The target is Gb from Venturia: MSIQEKYDDAYKNAKNLKGGDQQDQLDFYGWAKVASGADFAEAKRPGGFDFQGKYKYGAWEKVVMAGLSKERAQEEYVKRFEELKNKHGLKA

The starting binder is a nanobody, numbered sequentially along its chain: DVQLQASGGGSVQAGGSLRLSCVASQNIERFFAMGWYRQVPGSQRERVALIILGKIKYAGSVEGRFTISRDNAKNSIYLQMNNLKPEDSAVYYCRADAVDEYWGQGTQVTVSS

Predicted structure:
Amino acid sequence: MSIQEKYDDAYKNAKNLKGGDQQDQLDFYGWAKVASGADFAEAKRPGGFDFQGKYKYGAWEKVVMAGLSKERAQEEYVKRFEELKNKHGLKA
Amino acid sequence: DVQLQASGGGSVQAGGSLRLSCVASQNIERFFAMGWYRQVPGSQRERVALIILGKIKYAGSVEGRFTISRDNAKNSIYLQMNNLKPEDSAVYYCRADAVDEYWGQGTQVTVSS
């Protein structure tokens, strides 16, 4: 399977992981924004009381500042998905 | 599928109390944020109370009167609403945040003078 096909599968199934924590969710968010080809230059800065938006923006910014390409972000997403699947299982 | 079920709404007189509950279909430990929002007809939903990465935030209009809490064992969050005022009347929604945001269906709170 191509990396795009592996990523699409992981993205579809991530909601069915039996485990993982709050930071895993933010990491997945950041990788998914870059993996989908979203342009950080067009990202809306969260308002002063948009606390959820601040964490999501920060998670996306982290991946961008690390210099990850679309393909590299897909690889990181798939790697973490497989780690969590192996550790915790996946719902049917 | 993440489903959130809000309950506990009702009618009370001003000064009264209500306790809202929100039960998630999955472990709430996976959500980096959970909270309560409310909406009156014709207005945008407004944040009432939020737990985000272990920190608690309240709207200024409810601070000191409302308390948000969570019970991981029951996959639930709660909103204890004390000293209710007519301006607290609204549909109350619970929300959870992971990669996606999820909303409950809402529960009506009506506070009469």
């Amino acid at each position: 399977m191509s990396i795009q096909e592996k990523y699409d599968d992981a993205y579809k199934n991530a909601k069915n992981l039996k485990g993982g924590d709050q930071q895993d969710q933010l990491d997945f968010y950041g990788w998914a924004k870059v993996a989908s080809g979203a342009d950080f230059a067009e990202a809306k800065r969260p308002g002063g009381f948009d606390f959820q938006g601040k964490y999501k923006y920060g998670a996306w910014e982290k991946v961008v500042m690390a210099g990850l390409s679309k393909e590299r972000a897909q690889e990181e997403y798939v790697k973490r998905f497989e780690e969590l699947k192996n550790k915790h299982g996946l719902k049917a | 599928d993440v489903q959130l079920q809000a309950s506990g709404g009702g009618s009370v007189q001003a000064g009264g109390s209500l306790r809202l509950s929100c039960v998630a279909s999955q472990n709430i430990e996976r959500f980096f944020a959970m909270g309560w929002y409310r909406q009156v007809p014709g207005s945008q939903r407004e944040r009432v109370a939020l737990i985000i990465l272990g920190k608690i935030k309240y709207a200024g209009s409810v601070e000191g009167r409302f308390t948000i809490s969570r019970d991981n064992a029951k996959n639930s969050i709660y909103l204890q609403m004390n000293n209710l005022k007519p301006e607290d009347s609204a549909v109350y929604y619970c929300r959870a945040d992971a990669v996606d945001e999820y909303w409950g269906q809402g529960t009506q709170v009506t506070v009469s003078s």

All structures and effects on binding described here are computed predictions, not measurements.

With p.Leu53Val and p.Gly54Asp, both in CDR2, the nanobody is predicted to rank above the starting design as a binder. Leu53 rests against the target's Gln22 and Tyr55, whereas the shorter valine keeps only Tyr55. Asp54 grazes that same tyrosine, where glycine has no steady contact. In CDR1, Phe32 now also reaches target Tyr55, and Asn27 gains a hydrogen bond to the backbone of target Lys18. Neither replacement can be credited alone, and both carry forward in the incumbent, the best design so far.

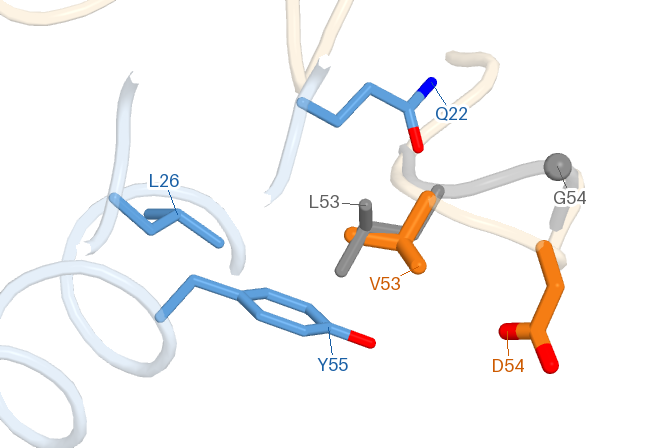
The replacements p.Leu53Val and p.Gly54Asp, with old side chains in gray, new ones in orange, and target Gln22, Leu26 and Tyr55 in blue. In every panel, a dashed line is a polar contact in that particular model; only those that persist from model to model count as bonds in the text.

For binding to the target, p.Arg30Leu in CDR1 is predicted to be neutral. Arginine hydrogen-bonds to the backbone of target Lys15 and lies against Gln25, while leucine settles on the target's Gly19 and Gly20. Backbone hydrogen bonds from binder Phe31 to target Gln22 and from binder Val99 to target Gln25 also disappear. The new packing may offset these losses, but the incumbent stays.

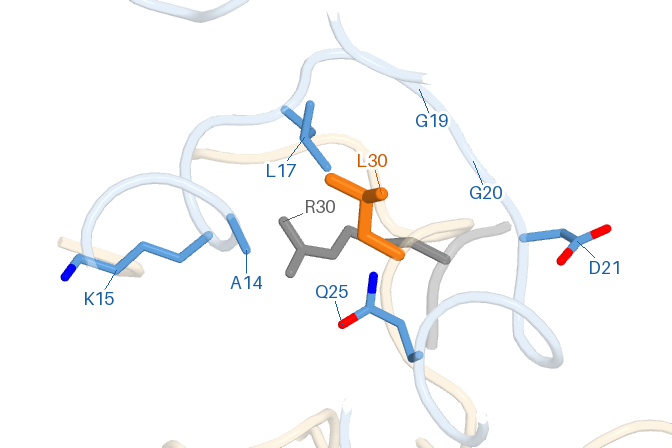
The replacement p.Arg30Leu, with target residues including Lys15, Gly19, Gly20 and Gln25.

The binder is altered by p.Val99Ile in CDR3, and its modelled grip on the target loosens. Valine sits against the target's Phe28 and Tyr29, with its backbone hydrogen-bonded to Gln25 and Lys56. Isoleucine touches target Tyr11 and Tyr29 but gives up Phe28 and those bonds, and binder Phe31 loses its bond to target Gln22. The bulkier branched side chain may push the loop's backbone out of position.

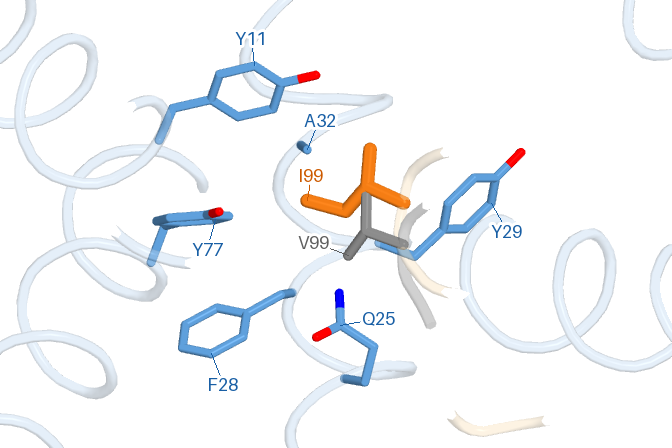
The replacement p.Val99Ile among target Tyr11, Gln25, Phe28 and Tyr29.

With p.Asp97Lys and p.Val99Ala in CDR3, the design is expected to rank far below the incumbent as a binder. Asp97 normally lies against target Gln52 and hydrogen-bonds to it. Lysine reverses the charge there, while alanine trims the side chain that meets target Phe28 and Tyr29. Either could do harm, but no reliable binding pose emerges to show what goes awry.

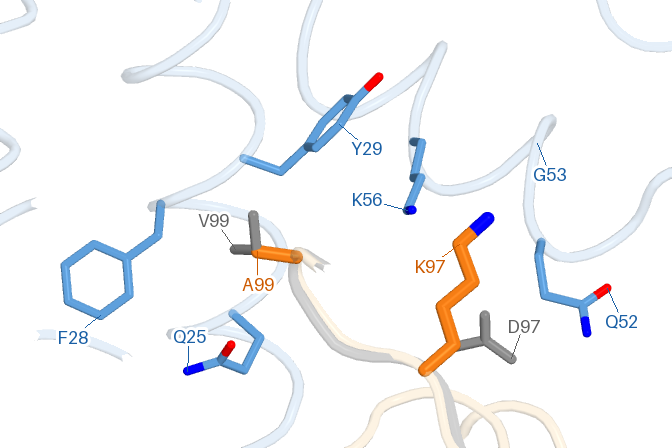
The replacements p.Asp97Lys and p.Val99Ala laid onto the earlier design's pose, near target Phe28, Tyr29, Gln52 and Lys56.

For predicted binding, p.Arg95Asp in CDR3 is strongly detrimental. Both side chains only brush target Gln52, so direct contact explains little. Around them, the binder loses hydrogen bonds from Tyr37 to target Gln52, and from Asn27 and Arg47 to the target backbone at Lys18 and Phe49. Binder Ala33 and Arg47 pick up contacts with target Gln52, and Asp97 forms a salt bridge with target Lys56. Arg95 may matter because it organizes its neighbors.

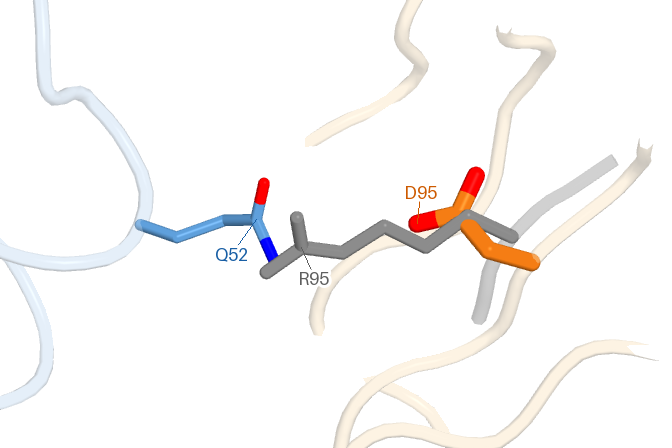
The replacement p.Arg95Asp beside target Gln52.

The next design carries p.Val53Phe in CDR2, and its computed grip tightens. Valine reaches only target Tyr55, while phenylalanine spans Gln22, Leu26 and Tyr55, plausibly because a broad, nonpolar ring covers more of this helical surface. Binder Ala33 gains packing against target Gln52, and Val99 against target Gln25, although Asn27 lets go of target Lys18. This design becomes the incumbent.

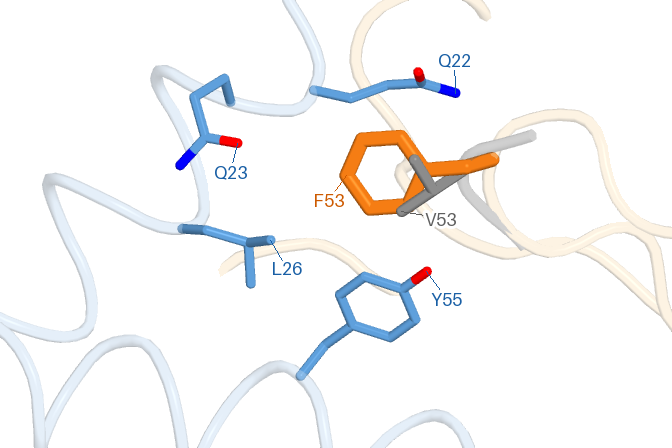
The replacement p.Val53Phe with target Gln22, Gln23, Leu26 and Tyr55.

With p.Ile52Phe, one position earlier in CDR2, predicted binding falls far below the incumbent's. Isoleucine fits against the target's Phe51, Gln52 and Tyr55, but the ring misses Gln52. Binder Phe32 also shifts from target Gln52 and Tyr55 toward Gln25, and Arg47 comes off target Phe51. Target Lys56 gains a salt bridge with binder Asp97 but ends up near the positive Arg95. The ring seems too bulky for this spot.

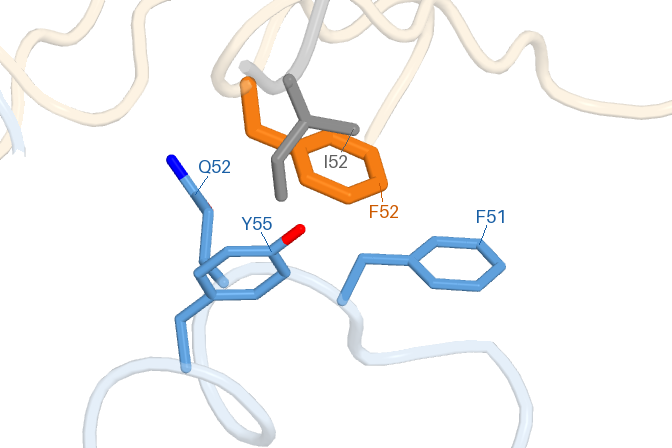
The replacement p.Ile52Phe with target Phe51, Gln52 and Tyr55.

For binding to the target, the pairing of p.Lys57Ile in CDR2 and p.Asp100Asn in CDR3 is modelled as detrimental. Isoleucine leans on target Phe51 just as lysine does, and position 100 only skims target Lys56 in either form. Both replacements remove a charge, but the contacts do not explain the decline or say which is responsible.

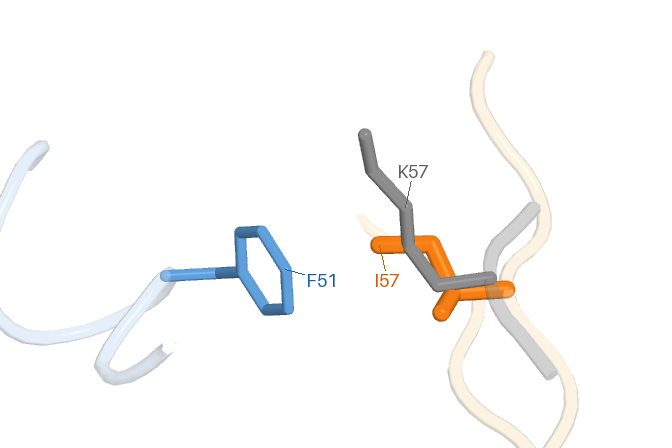
The replacement p.Lys57Ile beside target Phe51.

The binder is altered by p.Ile52Ser in CDR2 and p.Asp100Tyr in CDR3. Its predicted grip loosens greatly, and it can no longer be placed on the target with confidence. Small, polar serine would probably give up much of isoleucine's packing against target Phe51, Gln52 and Tyr55. However, the tyrosine, which replaces a negative charge near target Lys56, could contribute as well.

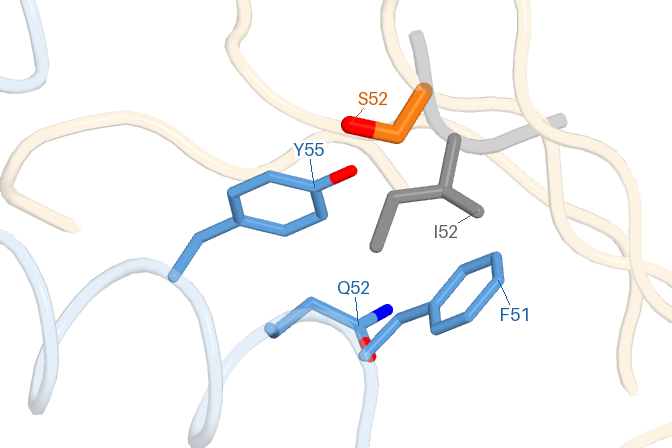
The replacement p.Ile52Ser with target Phe51, Gln52 and Tyr55.

With p.Phe53Leu in CDR2 and p.Glu101Pro in CDR3, the design is expected to rank below the incumbent as a binder. Leucine keeps target Gln22 and Tyr55 but falls short of Leu26, and binder Val99 stops packing against target Gln25. Position 101 makes only glancing contact with target Lys56 before and after. Losing Leu26 fits the earlier gain from phenylalanine, though proline may also constrain CDR3 unfavorably.

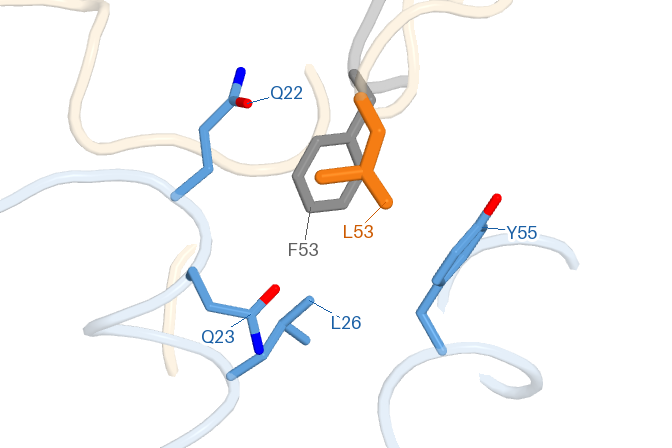
The replacement p.Phe53Leu with target Gln22, Gln23, Leu26 and Tyr55.

For computed binding, p.Asp97Thr in CDR3 is highly detrimental. Threonine still touches target Gln52 but lacks aspartate's hydrogen bond to it. New packing of binder Arg30 against target Gln25 and a salt bridge from Glu101 to target Lys56 do not compensate. A carboxylate is a good acceptor for glutamine's amide, and that pairing appears to matter more than simple contact.

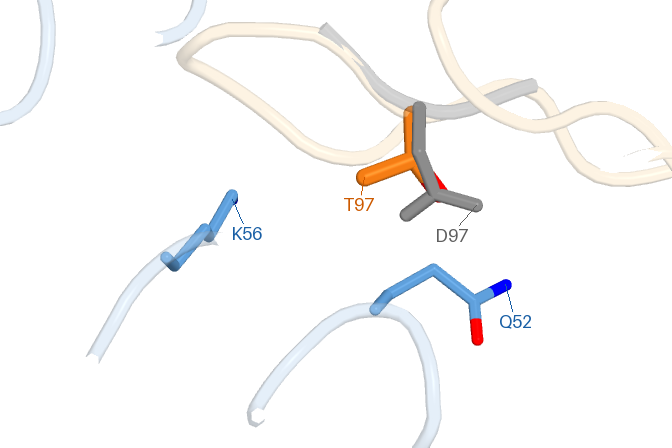
The replacement p.Asp97Thr with target Gln52 and Lys56.

The binder next takes p.Leu50Gly in CDR2, and its modelled hold becomes much weaker. Leucine nestles against target Phe51 and Gln52, while glycine, lacking a side chain, makes no lasting contact. Binder Phe32 and Ile52 also lose touch with target Gln52, and Arg30 loses a hydrogen bond to the backbone of target Leu17. Target Lys56 again sits close to binder Asp97 and Arg95. The gap left by leucine probably unsettles the surrounding patch.

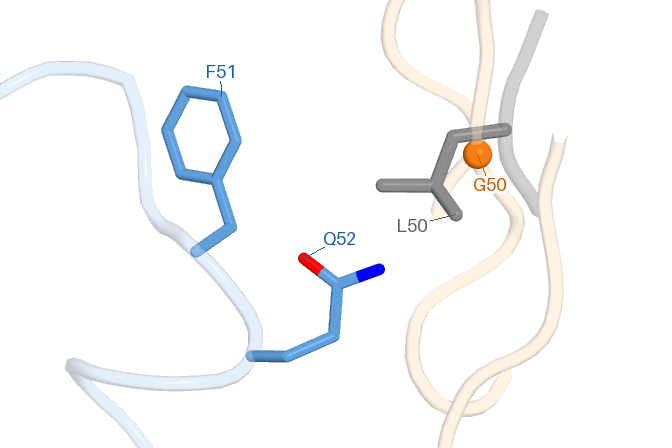
The replacement p.Leu50Gly with target Phe51 and Gln52.

With p.Phe31Trp in CDR1, the design ranks far below the incumbent in predicted binding. Either residue bonds to target Gln22 through its backbone, so the effect looks indirect. Binder Phe32 loses target Tyr55, Val99 loses its packing against target Gln25 and Tyr29, and Asp97 and Arg95 draw near target Lys56. Phenylalanine may support the shape of the binding loops in a way the larger tryptophan cannot.

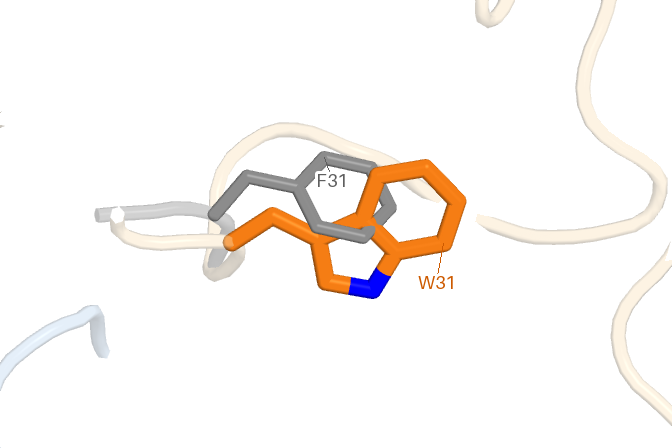
The replacement p.Phe31Trp, with no target residue close enough to be drawn.

For binding to the target, p.Phe31Arg at the same position is predicted to be very detrimental. No trustworthy pose results, so the fate of the backbone bond to target Gln22 is unknown. With both a larger ring and a flexible, charged chain faring badly, a structural role for phenylalanine is a reasonable inference.

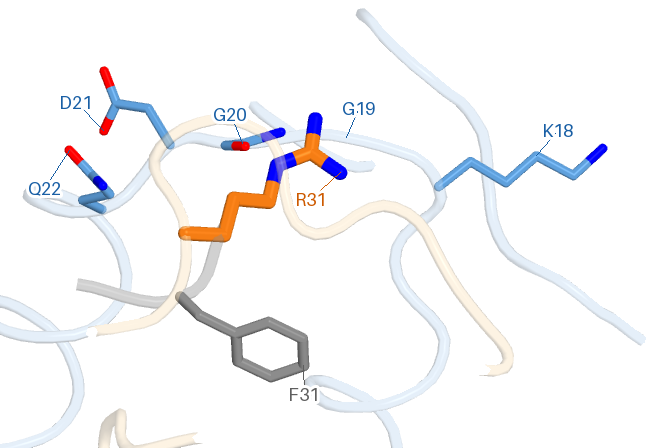
The replacement p.Phe31Arg laid onto the earlier design's pose, with target Lys18 through Gln22.

The binder is altered by p.Leu50Ile in CDR2, and its predicted grip loosens. Isoleucine retains leucine's contact with target Gln52 but loses Phe51. The two side chains are equal in size and similarly nonpolar, so shape is the likely cause: leucine branches farther from the backbone, which may help it meet the ring.

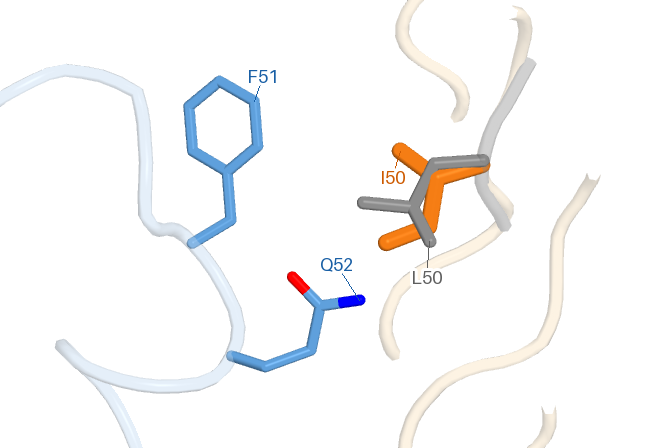
The replacement p.Leu50Ile with target Phe51 and Gln52.

With p.Val99Gln in CDR3, the design is predicted to rank above the incumbent as a binder. In the incumbent, valine lies against target Gln25 and Tyr29, and its backbone bonds to Lys56. Glutamine reaches among the target's Tyr11, Phe28, Tyr29 and Tyr77, hydrogen-bonds to Tyr77, and makes its backbone bond with Gln25 instead. Unlike isoleucine, it is slim near the backbone and polar at the tip, which probably suits an aromatic site that also offers a hydroxyl group. The replacement is kept.

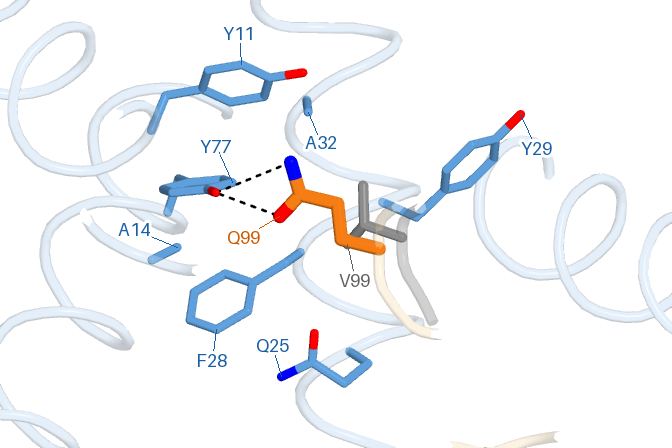
The replacement p.Val99Gln among target Tyr11, Gln25, Phe28, Tyr29 and Tyr77.

This last design is the best overall, differing from the start by p.Leu53Phe, p.Gly54Asp and p.Val99Gln. Its interface is modelled with confidence, and its predicted binding is far better than the starting nanobody's.

Its sequence is: DVQLQASGGGSVQAGGSLRLSCVASQNIERFFAMGWYRQVPGSQRERVALIIFDKIKYAGSVEGRFTISRDNAKNSIYLQMNNLKPEDSAVYYCRADAQDEYWGQGTQVTVSS

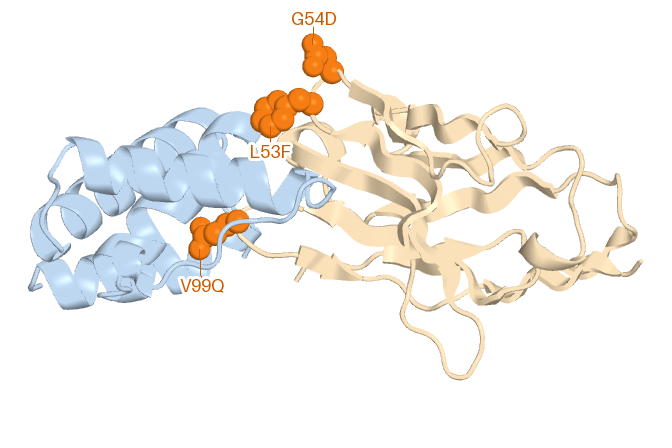
The whole final complex, with the target in pale blue, the binder in pale orange, and side chains that differ from the start as orange spheres.

The predictions favor a binder that fits closely around the target's Phe51, Gln52 and Tyr55. That means medium-sized aliphatic side chains at binder Leu50 and Ile52, packing from Phe32, and hydrogen bonds from Asp97 and framework Tyr37 to target Gln52. They also favor an aromatic ring at binder position 53, reaching target Leu26, and a long side chain with a polar tip at 99, reaching target Tyr77. Binder Asp54 is compatible with this arrangement, though it is never tested alone.

The predictions argue against a ring at binder position 52, a gap or different branching at 50, threonine at 97 and isoleucine at 99. They also favor keeping binder Phe31 and Arg95, whose side chains seem important despite little direct contact. A new salt bridge to target Lys56 is no sign of progress, since every design that gains one is predicted to bind far worse.